# An antibody Fv against a bacterial SinR family protein

The Fv covered a mixed surface on a bacterial SinR family protein: a helix rich in charged and polar side chains, the short loop and strand that follow it, and a neighboring patch near the C-terminus of the sequence used, which may be only one domain of the protein.

Target sequence: MMTTYIVTFEVNDDFKKNQLKEKLKQYSGYCPIHDNCWAVISDQSASQIRDFLSKDLPASERIFVIRSGIEAAWTNPYSTNNSEWLKERL

Starting Fv: VH: EVQLVESGGGLVQPGGSLRLSCAASGFTFSNYAMTWVRQAPGKGLEWVSVIYILDDSHYADSVKGRFTISRHNSKNTLFLQMNSLRAEDTAVYYCARAISPYTFHVWGQGTTVTVSS VL: DIQMTQSPSSLSASVGDRVTITCRASQSIYTNLNWYQQKPGKAPKLLIFAADYLHTGAPSRFSGSGSGTDFTLTISSLQPEDFATYYCQQDFTAESRTFGQGTKLEIK

Modelled complex:
């Protein structure tokens, strides 16, 4: 069953942070929320998503993956389509 | 060492069907989204379809309902089933791996599809 | 559907010139913009991903900039091998990966 996950990350090197963002684009749905937070759609577990994303990152970097709940709110989305994506999938 | 090789192109009449294949090697195929991109003679690049690591897919409006992207992970092969072909589908078709910052360029060399009477 | 519009459609420049090509998205795509180079008869090559990150193996004379709707590819000192067509592509949402129409660069 495909569900929405929120992925937050703290990655100190900008190049590696963008490499992580490119990994997120391998999922069938993804939505940038802000520079350190993206939503993705997956039928994998949170730990499987964490393992895929963190495989080549230094152990000092931080990734947190949580299944979305029943309510969400945000300010200043990147675009109207981005906001509509979130309304539909959160 | 990463390699993508398209095959299955050819000449077909309007209304016909054709199945393209893309053989992948040198990377963990199941970890990457894969795309088809086409280029009509003398024209620019046109995105056709994408399939993600969990097999969800999306299509350009121009091919939606006629083309089906699929993959067989155990055989490292991407497919494009093209039905109800039209003259405007005439193009070189490239398979491409979604961008990865860890490896070099991963486009195939293309396979030519010609749709004419 | 996110439309990508490149400008100019073509240009001519001399070796050593600084060349700028622009790409405009029909809506904000944040930094989800890639640049490709294609030479006649060849498959495209990735130059820039995520708006301004140089792909491994791309020459350092290429750089990208921009976010939101307006993006720029710059060649700091044009070389003879830079004769090609350049494409931008968005990958902002999972639902499409549309290209700009291309910019043909001719060397004088």
């Amino acid at each position: 069953m495909m569900t929405t996950y929120i992925v937050t990350f703290e990655v100190n090197d900008d190049f590696k942070k963008n490499q992580l963002k490119e990994k997120l684009k391998q999922y069938s749905g993804y939505c940038p929320i802000h520079d350190n937070c993206w939503a993705v759609i997956s039928d994998q577990s949170a730990s499987q998503i964490r393992d895929f994303l963190s495989k080549d990152l230094p152990a000092s970097e931080r990734i947190f993956v949580i299944r979305s709940g029943i309510e969400a709110a945000w300010t200043n989305p990147y675009s109207t389509n981005n906001s509509e994506w979130l309304k539909e999938r959160l | 060492e990463v390699q993508l090789v398209e095959s299955g192109g050819g000449l077909v009449q309007p209304g016909g069907s054709l199945r393209l294949s893309c053989a992948a090697s040198g990377f963990t195929f199941s970890n990457y989204a894969m795309t088809w991109v086409r280029q009509a003679p003398g024209k620019g690049l046109e995105w056709v379809s994408v399939i993600y690591i969990l097999d969800d897919s999306h299509y350009a409006d121009s091919v939606k309902g006629r083309f089906t992207i699929s993959r067989h992970n155990s055989k490292n092969t991407l497919f494009l089933q093209m039905n109800s072909l039209r003259a405007e589908d005439t193009a070189v078709y490239y398979c491409a791996r979604a961008i990865s910052p860890y490896t070099f360029h991963v486009w195939g060399q293309g396979t030519t599809v010609t749709v004419s009477s | 559907d996110i439309q990508m519009t490149q400008s100019p459609s073509s240009l001519s420049a001399s070796v050593g010139d600084r060349v700028t090509i622009t790409c405009r998205a029909s809506q904000s795509i944040y930094t989800n913009l890639n640049w490709y180079q294609q030479k006649p008869g060849k498959a495209p090559k990735l130059l820039i991903f995520a708006a301004d990150y140089l792909h491994t193996g791309a020459p350092s004379r290429f750089s990208g900039s921009g976010s939101g709707t307006d993006f720029t590819l710059t060649i700091s000192s044009l070389q003879p091998e830079d004769f090609a067509t350049y494409y931008c592509q968005q990958d902002f949402t999972a639902e499409s990966r549309t290209f700009g129409q291309g910019t043909k660069l001719e060397i004088k």

Binder residues carry H: or L: for the heavy or light chain, and residues without a prefix belong to the target. Numbering is sequential along each chain and follows no antibody scheme.

At the start, CDR-H3 and CDR-L2 lay along the helix from D14 to Q26, and CDR-H2 met its end and the Y27–S28 loop. CDR-L3 and CDR-L1 covered the strand around Y30 and the patch around Y78. All structures here, and every gain, loss or neutral effect, were computed rather than measured.

## CDR-H2 and CDR-H1 around Q26 and S28

The first mutant, H:Y52R, was predicted to weaken binding greatly. The tyrosine had rested against Q26, Y27 and S28, whereas with arginine the Fv could not be placed reliably on the target. A flexible, charged side chain was probably a poor substitute for a flat ring spanning this loop.

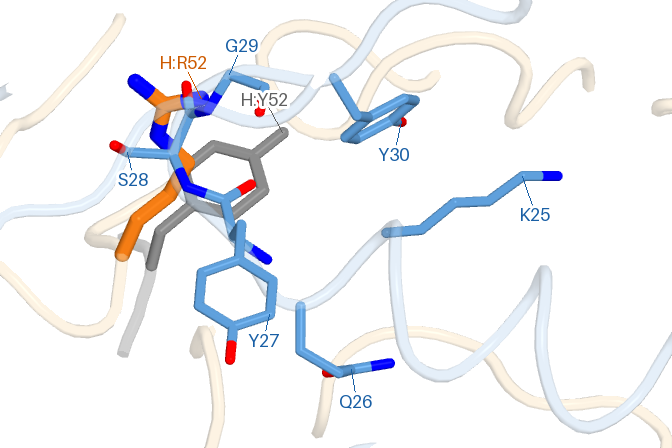
H:Y52R laid onto the earlier design's pose beside target residues K25 to Y30, with the old side chain gray, the new one orange and the target's residues blue. Each close-up shows one of several predicted models, with close polar atoms joined by dashes; only those that persist from model to model count as bonds in the text.

With H:D56V, predicted binding was about the same, and the starting design stayed. Valine kept the aspartate's packing against S28 but gave up its hydrogen bond there, and L:Y30 lost hydrogen bonds to K21 and D35. These polar contacts apparently offered little net benefit.

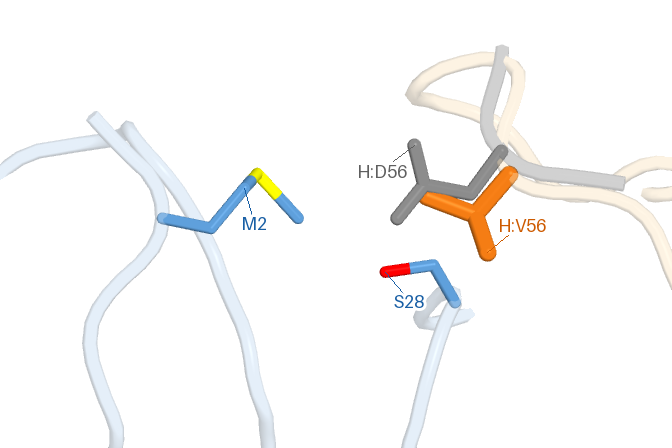
H:D56V with target residues M2 and S28.

The modelled interface improved with H:H58Y, which became the best design so far. Histidine had only grazed S28, while tyrosine packed against it and hydrogen-bonded to its backbone. The longer reach of the phenol plausibly closed a gap. Elsewhere, the backbone of H:P101 gained a hydrogen bond to Q19.

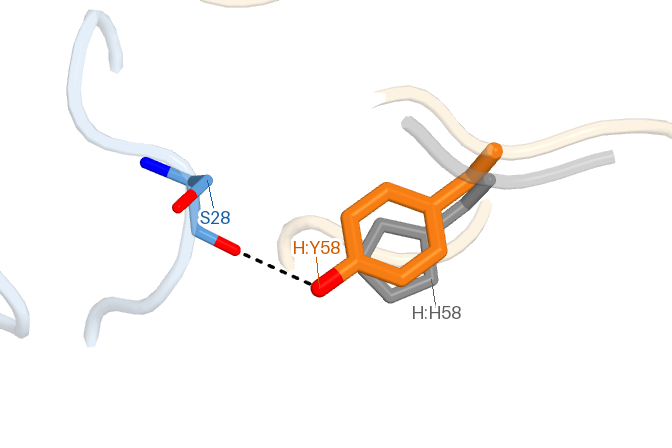
H:H58Y beside target residue S28.

On that background, H:Y32N was predicted to strengthen binding and was carried forward. Both side chains made only marginal contact with Q26, so the contacts did not explain the gain.

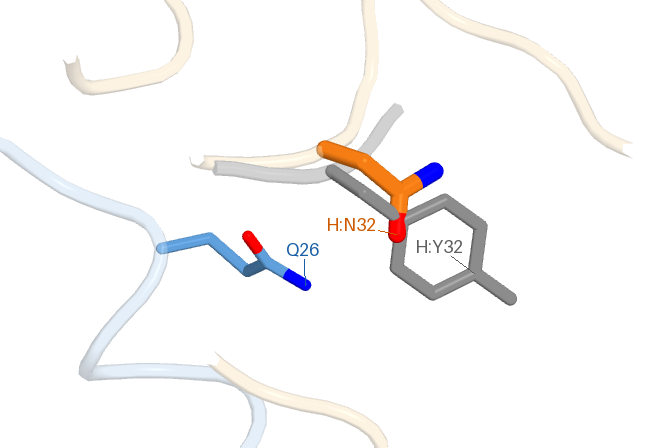
H:Y32N near target residue Q26.

H:D56Y was computed to be strongly unfavorable and was dropped. The ring lay against M2 and S28 without the aspartate's hydrogen bond, while H:L54 lost its packing on S42 and L:F49 its packing on N18. Since valine had given up the same hydrogen bond without penalty, bulk was the likelier problem, perhaps because the ring displaced its neighbors.

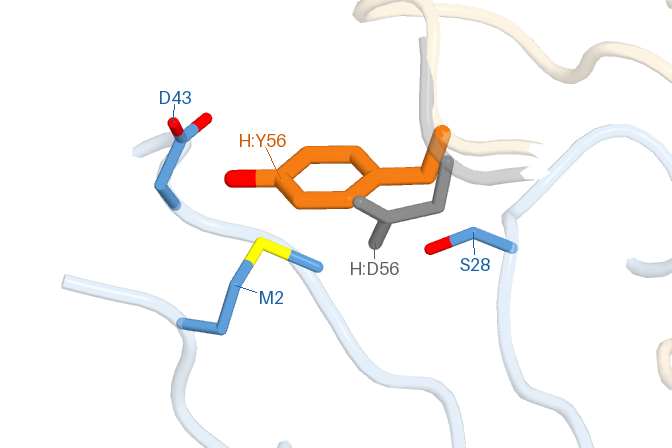
H:D56Y with target residues M2, S28 and D43.

## The helix and its adjoining loop

Predicted binding was stronger for H:L54N + H:P101E + L:L54Y, and this mutant became the best design so far. H:N54 kept the leucine's contact with M2, lost that with S42 and added a hydrogen bond to S28, a natural partner for a small amide. H:E101 retained the backbone hydrogen bond to Q19 and the packing on K23, but no longer packed against Q19. Its carboxylate may have suited the lysine, although it also came near the like charge of target D56. L:Y54, like the leucine before it, only brushed F15. No single replacement could be given the credit.

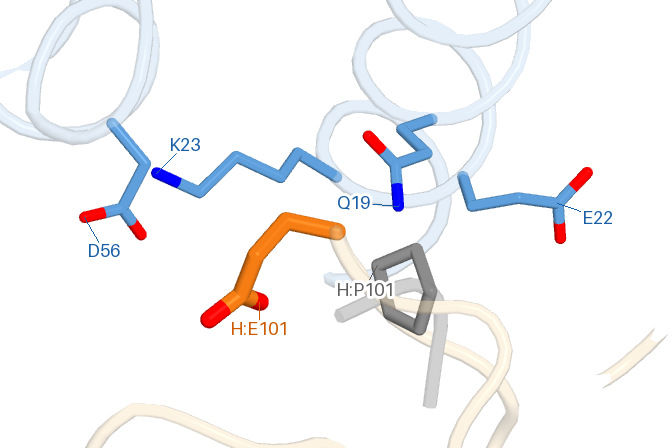
H:P101E among target residues Q19, E22, K23 and D56.

The modelled interface deteriorated sharply with H:S100R, which was not kept. Serine had sat close to Q19, E22, K23 and Q26 while scarcely engaging them, and the mutant gave no dependable binding geometry. There was probably too little room against the helix for arginine, and the charge of K23 may have added to the difficulty.

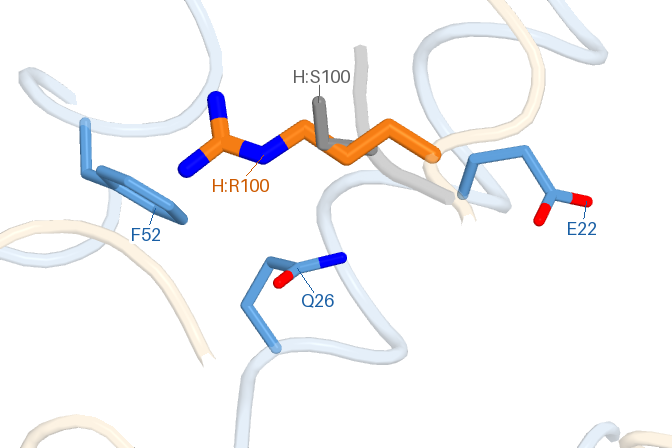
H:S100R laid onto the earlier design's pose, with target residues E22, Q26 and F52.

H:Y52R, now made on the best design so far, was predicted to weaken binding severely and was discarded. Without the ring across Q26, Y27 and S28, the model again failed to settle on a complex. The replacements gained in the meantime evidently did not compensate.

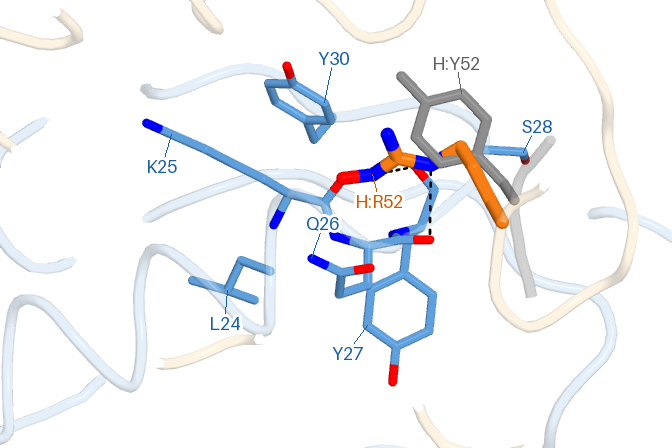
H:Y52R beside target residues L24 to S28 and Y30.

## The light-chain loops and CDR-H3

L:F92L + L:T93S + L:A94S was computed to be highly unfavorable and was set aside. L:F92 had bridged P32, Y78, S79 and N82, but leucine reached only P32 and N82. L:S93 preserved the backbone hydrogen bond to target Y30, and L:S94 added packing on G29 and a hydrogen bond to the backbone of S28. Farther off, H:Y52 gained contact with Y30 and L:Q27 bonded to the backbone of N81, while L:F49 lost contact with N18. The smaller footprint at L:92 was a plausible cause, though it was not tested alone.

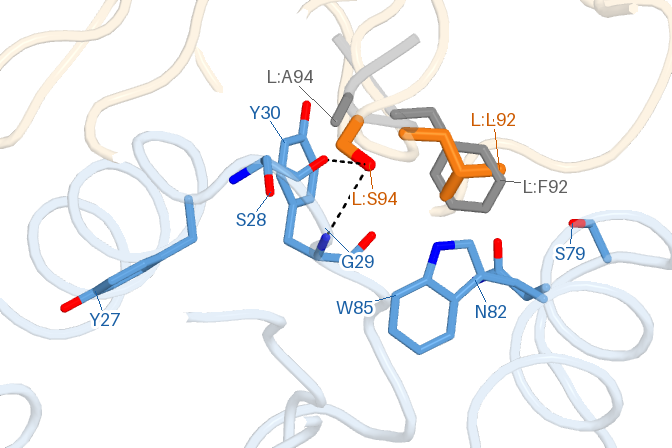
L:A94S and L:F92L with target residues Y27 to Y30, S79, N82 and W85.

For H:Y52V + H:T103F + L:F92Q, predicted binding was much weaker, and none of the three was retained. The mutant removed well-packed rings from both the Q26–S28 stretch and the P32/Y78 patch, and added one where H:T103 had hardly reached Q19. No trustworthy complex emerged. Losing the rings fitted the earlier results, but the effects could not be separated.

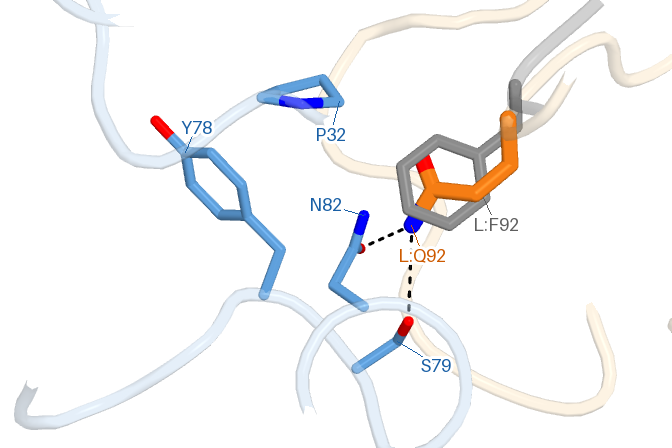
L:F92Q with target residues P32, Y78, S79 and N82.

L:T93Q left predicted binding essentially unchanged and was not adopted. The hydrogen bond to target Y30 persisted, as it had with serine, which made sense for a bond formed by the binder's main chain. Glutamine also bonded to the backbone of N81, but the cost of ordering and desolvating a long side chain may have cancelled that gain.

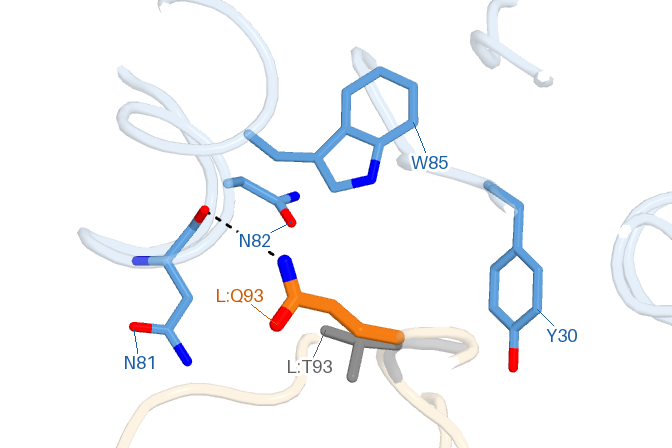
L:T93Q with target residues Y30, N81, N82 and W85.

H:Y102D + L:N32D + L:Y53F was computed to be roughly neutral, so the best design so far stood. H:Y102 had hydrogen-bonded to target D56, whereas aspartate found no stable partner. L:D32 turned a hydrogen bond with K25 into a salt bridge with added packing. L:F53 still lay on D14, F15 and N18 but lacked the hydroxyl that had bonded to N18. The L:A94 contact with S28 and the L:R97 bond to the K25 backbone also disappeared. Gains and losses may have balanced, or each may have been small.

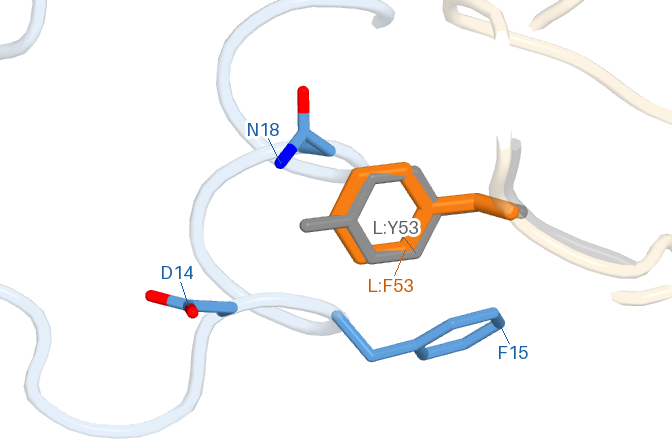
L:Y53F against target residues D14, F15 and N18.

The modelled interface neither improved nor deteriorated appreciably with H:S100G, and serine was kept. Glycine made the same glancing approach to Q19, E22, K23 and Q26. Taken with the arginine result, this suggested that small size mattered here more than the hydroxyl.

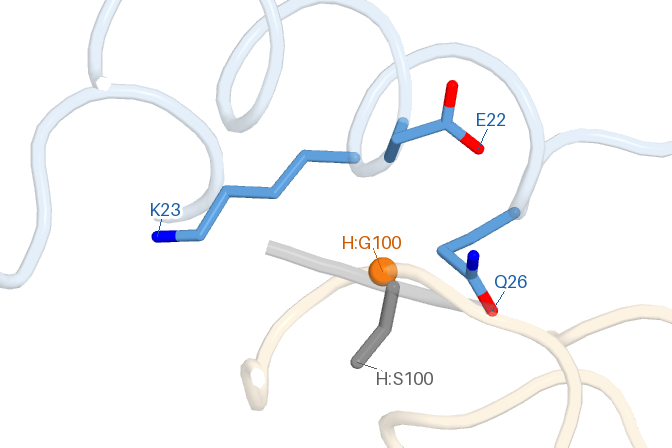
H:S100G near target residues E22, K23 and Q26.

## The rim and the end of the helix

H:Y52R + H:D56N + L:S28F was predicted to weaken binding greatly and was not carried forward. The original residues had supplied the ring on Q26–S28, a hydrogen bond to S28 and a hydrogen bond to the backbone of Y78, respectively. The mutant could not be positioned with confidence. H:Y52R had done the same alone, so little could be learned about the other two replacements.

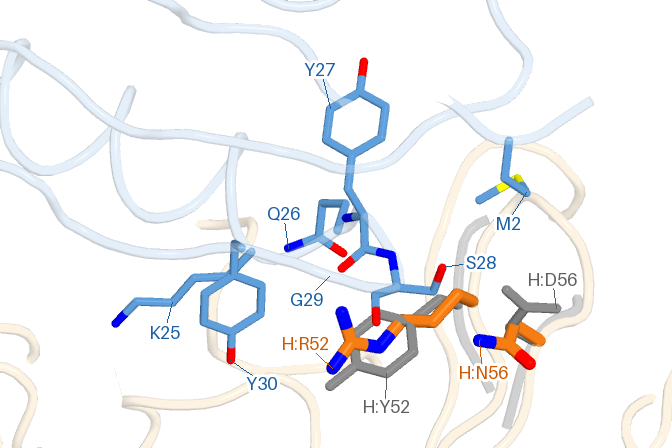
H:Y52R and H:D56N laid onto the earlier design's pose, with target residues M2 and K25 to Y30.

With H:N31V, predicted binding was far weaker, and asparagine stayed. Both residues packed against target F52, so the local contacts did not account for the result. The differences lay across the interface: L:S28 lost its bond to the Y78 backbone, L:Y30 its bond to D35 and L:F92 its contact with S79. Meanwhile, L:Y30 gained a bond to the Y78 backbone, and the L:A94 backbone gained one to target Y30. A β-branched residue may have altered CDR-H1 and shifted the whole Fv, but that remained conjecture.

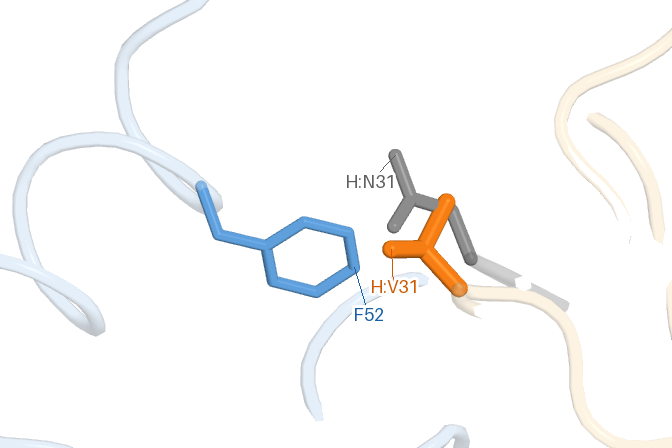
H:N31V beside target residue F52.

L:Y30V made little difference to predicted binding and was not kept. Tyrosine had packed on P32 and Y78 and hydrogen-bonded to D35 and Y78. Valine retained only the packing on Y78, and L:S28 lost its bond to that residue's backbone. A modest hydrophobic contact seemed sufficient here, perhaps because water could replace the polar partners.

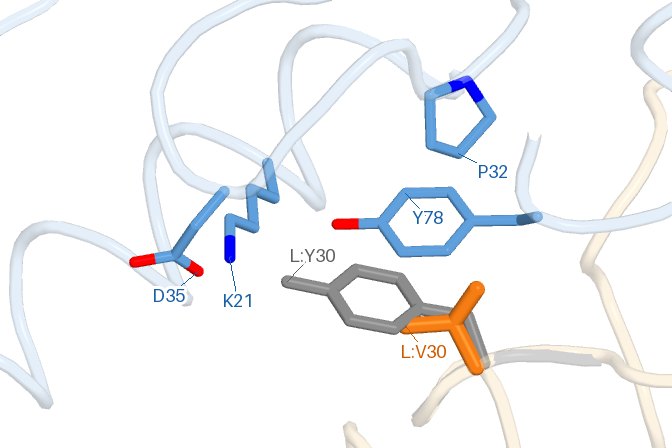
L:Y30V with target residues K21, P32, D35 and Y78.

The modelled interface deteriorated severely with L:R97E, so arginine remained. It had donated a hydrogen bond to the backbone of K25, and the glutamate mutant yielded no reliable arrangement of the two proteins. The C-terminal end of a helix presents carbonyl oxygens, which would be expected to welcome a positive donor and repel a carboxylate.

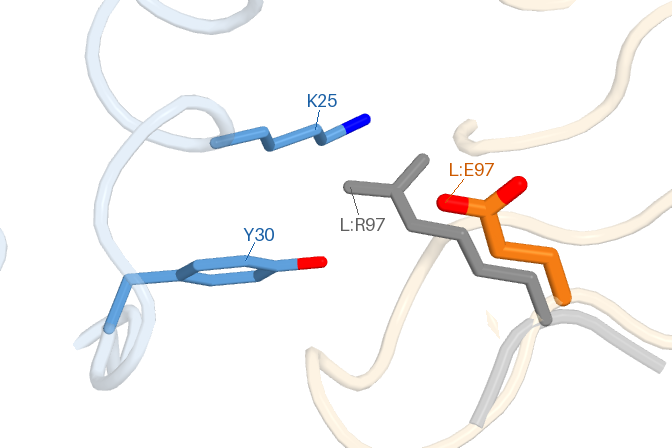
L:R97E near target residues K25 and Y30.

## The interface as a whole

The best design overall carried H:Y32N + H:L54N + H:H58Y + H:P101E + L:L54Y. Its predicted binding was far stronger than that of the starting Fv, and its interface was modelled with confidence.

Final Fv: VH: EVQLVESGGGLVQPGGSLRLSCAASGFTFSNNAMTWVRQAPGKGLEWVSVIYINDDSYYADSVKGRFTISRHNSKNTLFLQMNSLRAEDTAVYYCARAISEYTFHVWGQGTTVTVSS VL: DIQMTQSPSSLSASVGDRVTITCRASQSIYTNLNWYQQKPGKAPKLLIFAADYYHTGAPSRFSGSGSGTDFTLTISSLQPEDFATYYCQQDFTAESRTFGQGTKLEIK

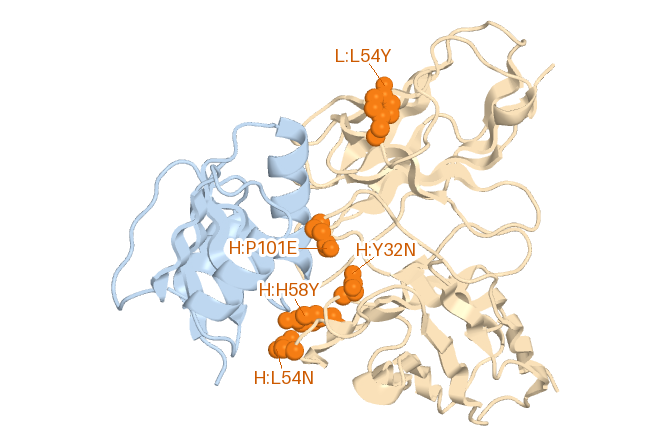
The whole final complex, with the target pale blue, the binder pale orange and the side chains that differ from the start as orange spheres.

The predictions favored a binder that held the end of the helix and the stretch after it, from K25 to Y30. That meant tyrosine at H:52 across Q26–S28, tyrosine at H:58 reaching the S28 backbone, and arginine at L:97 bonding to the K25 backbone. Main-chain bonds to Q26 and Y30 and the salt bridge from L:D91 to K25 accompanied these, although their contributions were not isolated. Phenylalanine at L:92 appeared to suit the P32/Y78 patch, on the evidence of combined mutants only.

Around this core, the predictions favored asparagine at H:31 and H:32, a small residue at H:100, aspartate or valine at H:56, and H:N54, H:E101 and L:Y54 as a set. L:30 and L:93 tolerated the single replacements tried, and adding or removing hydrogen bonds there mattered little. They argued against arginine at H:52 or H:100, a bulky ring at H:56, valine at H:31 and a negative charge at L:97.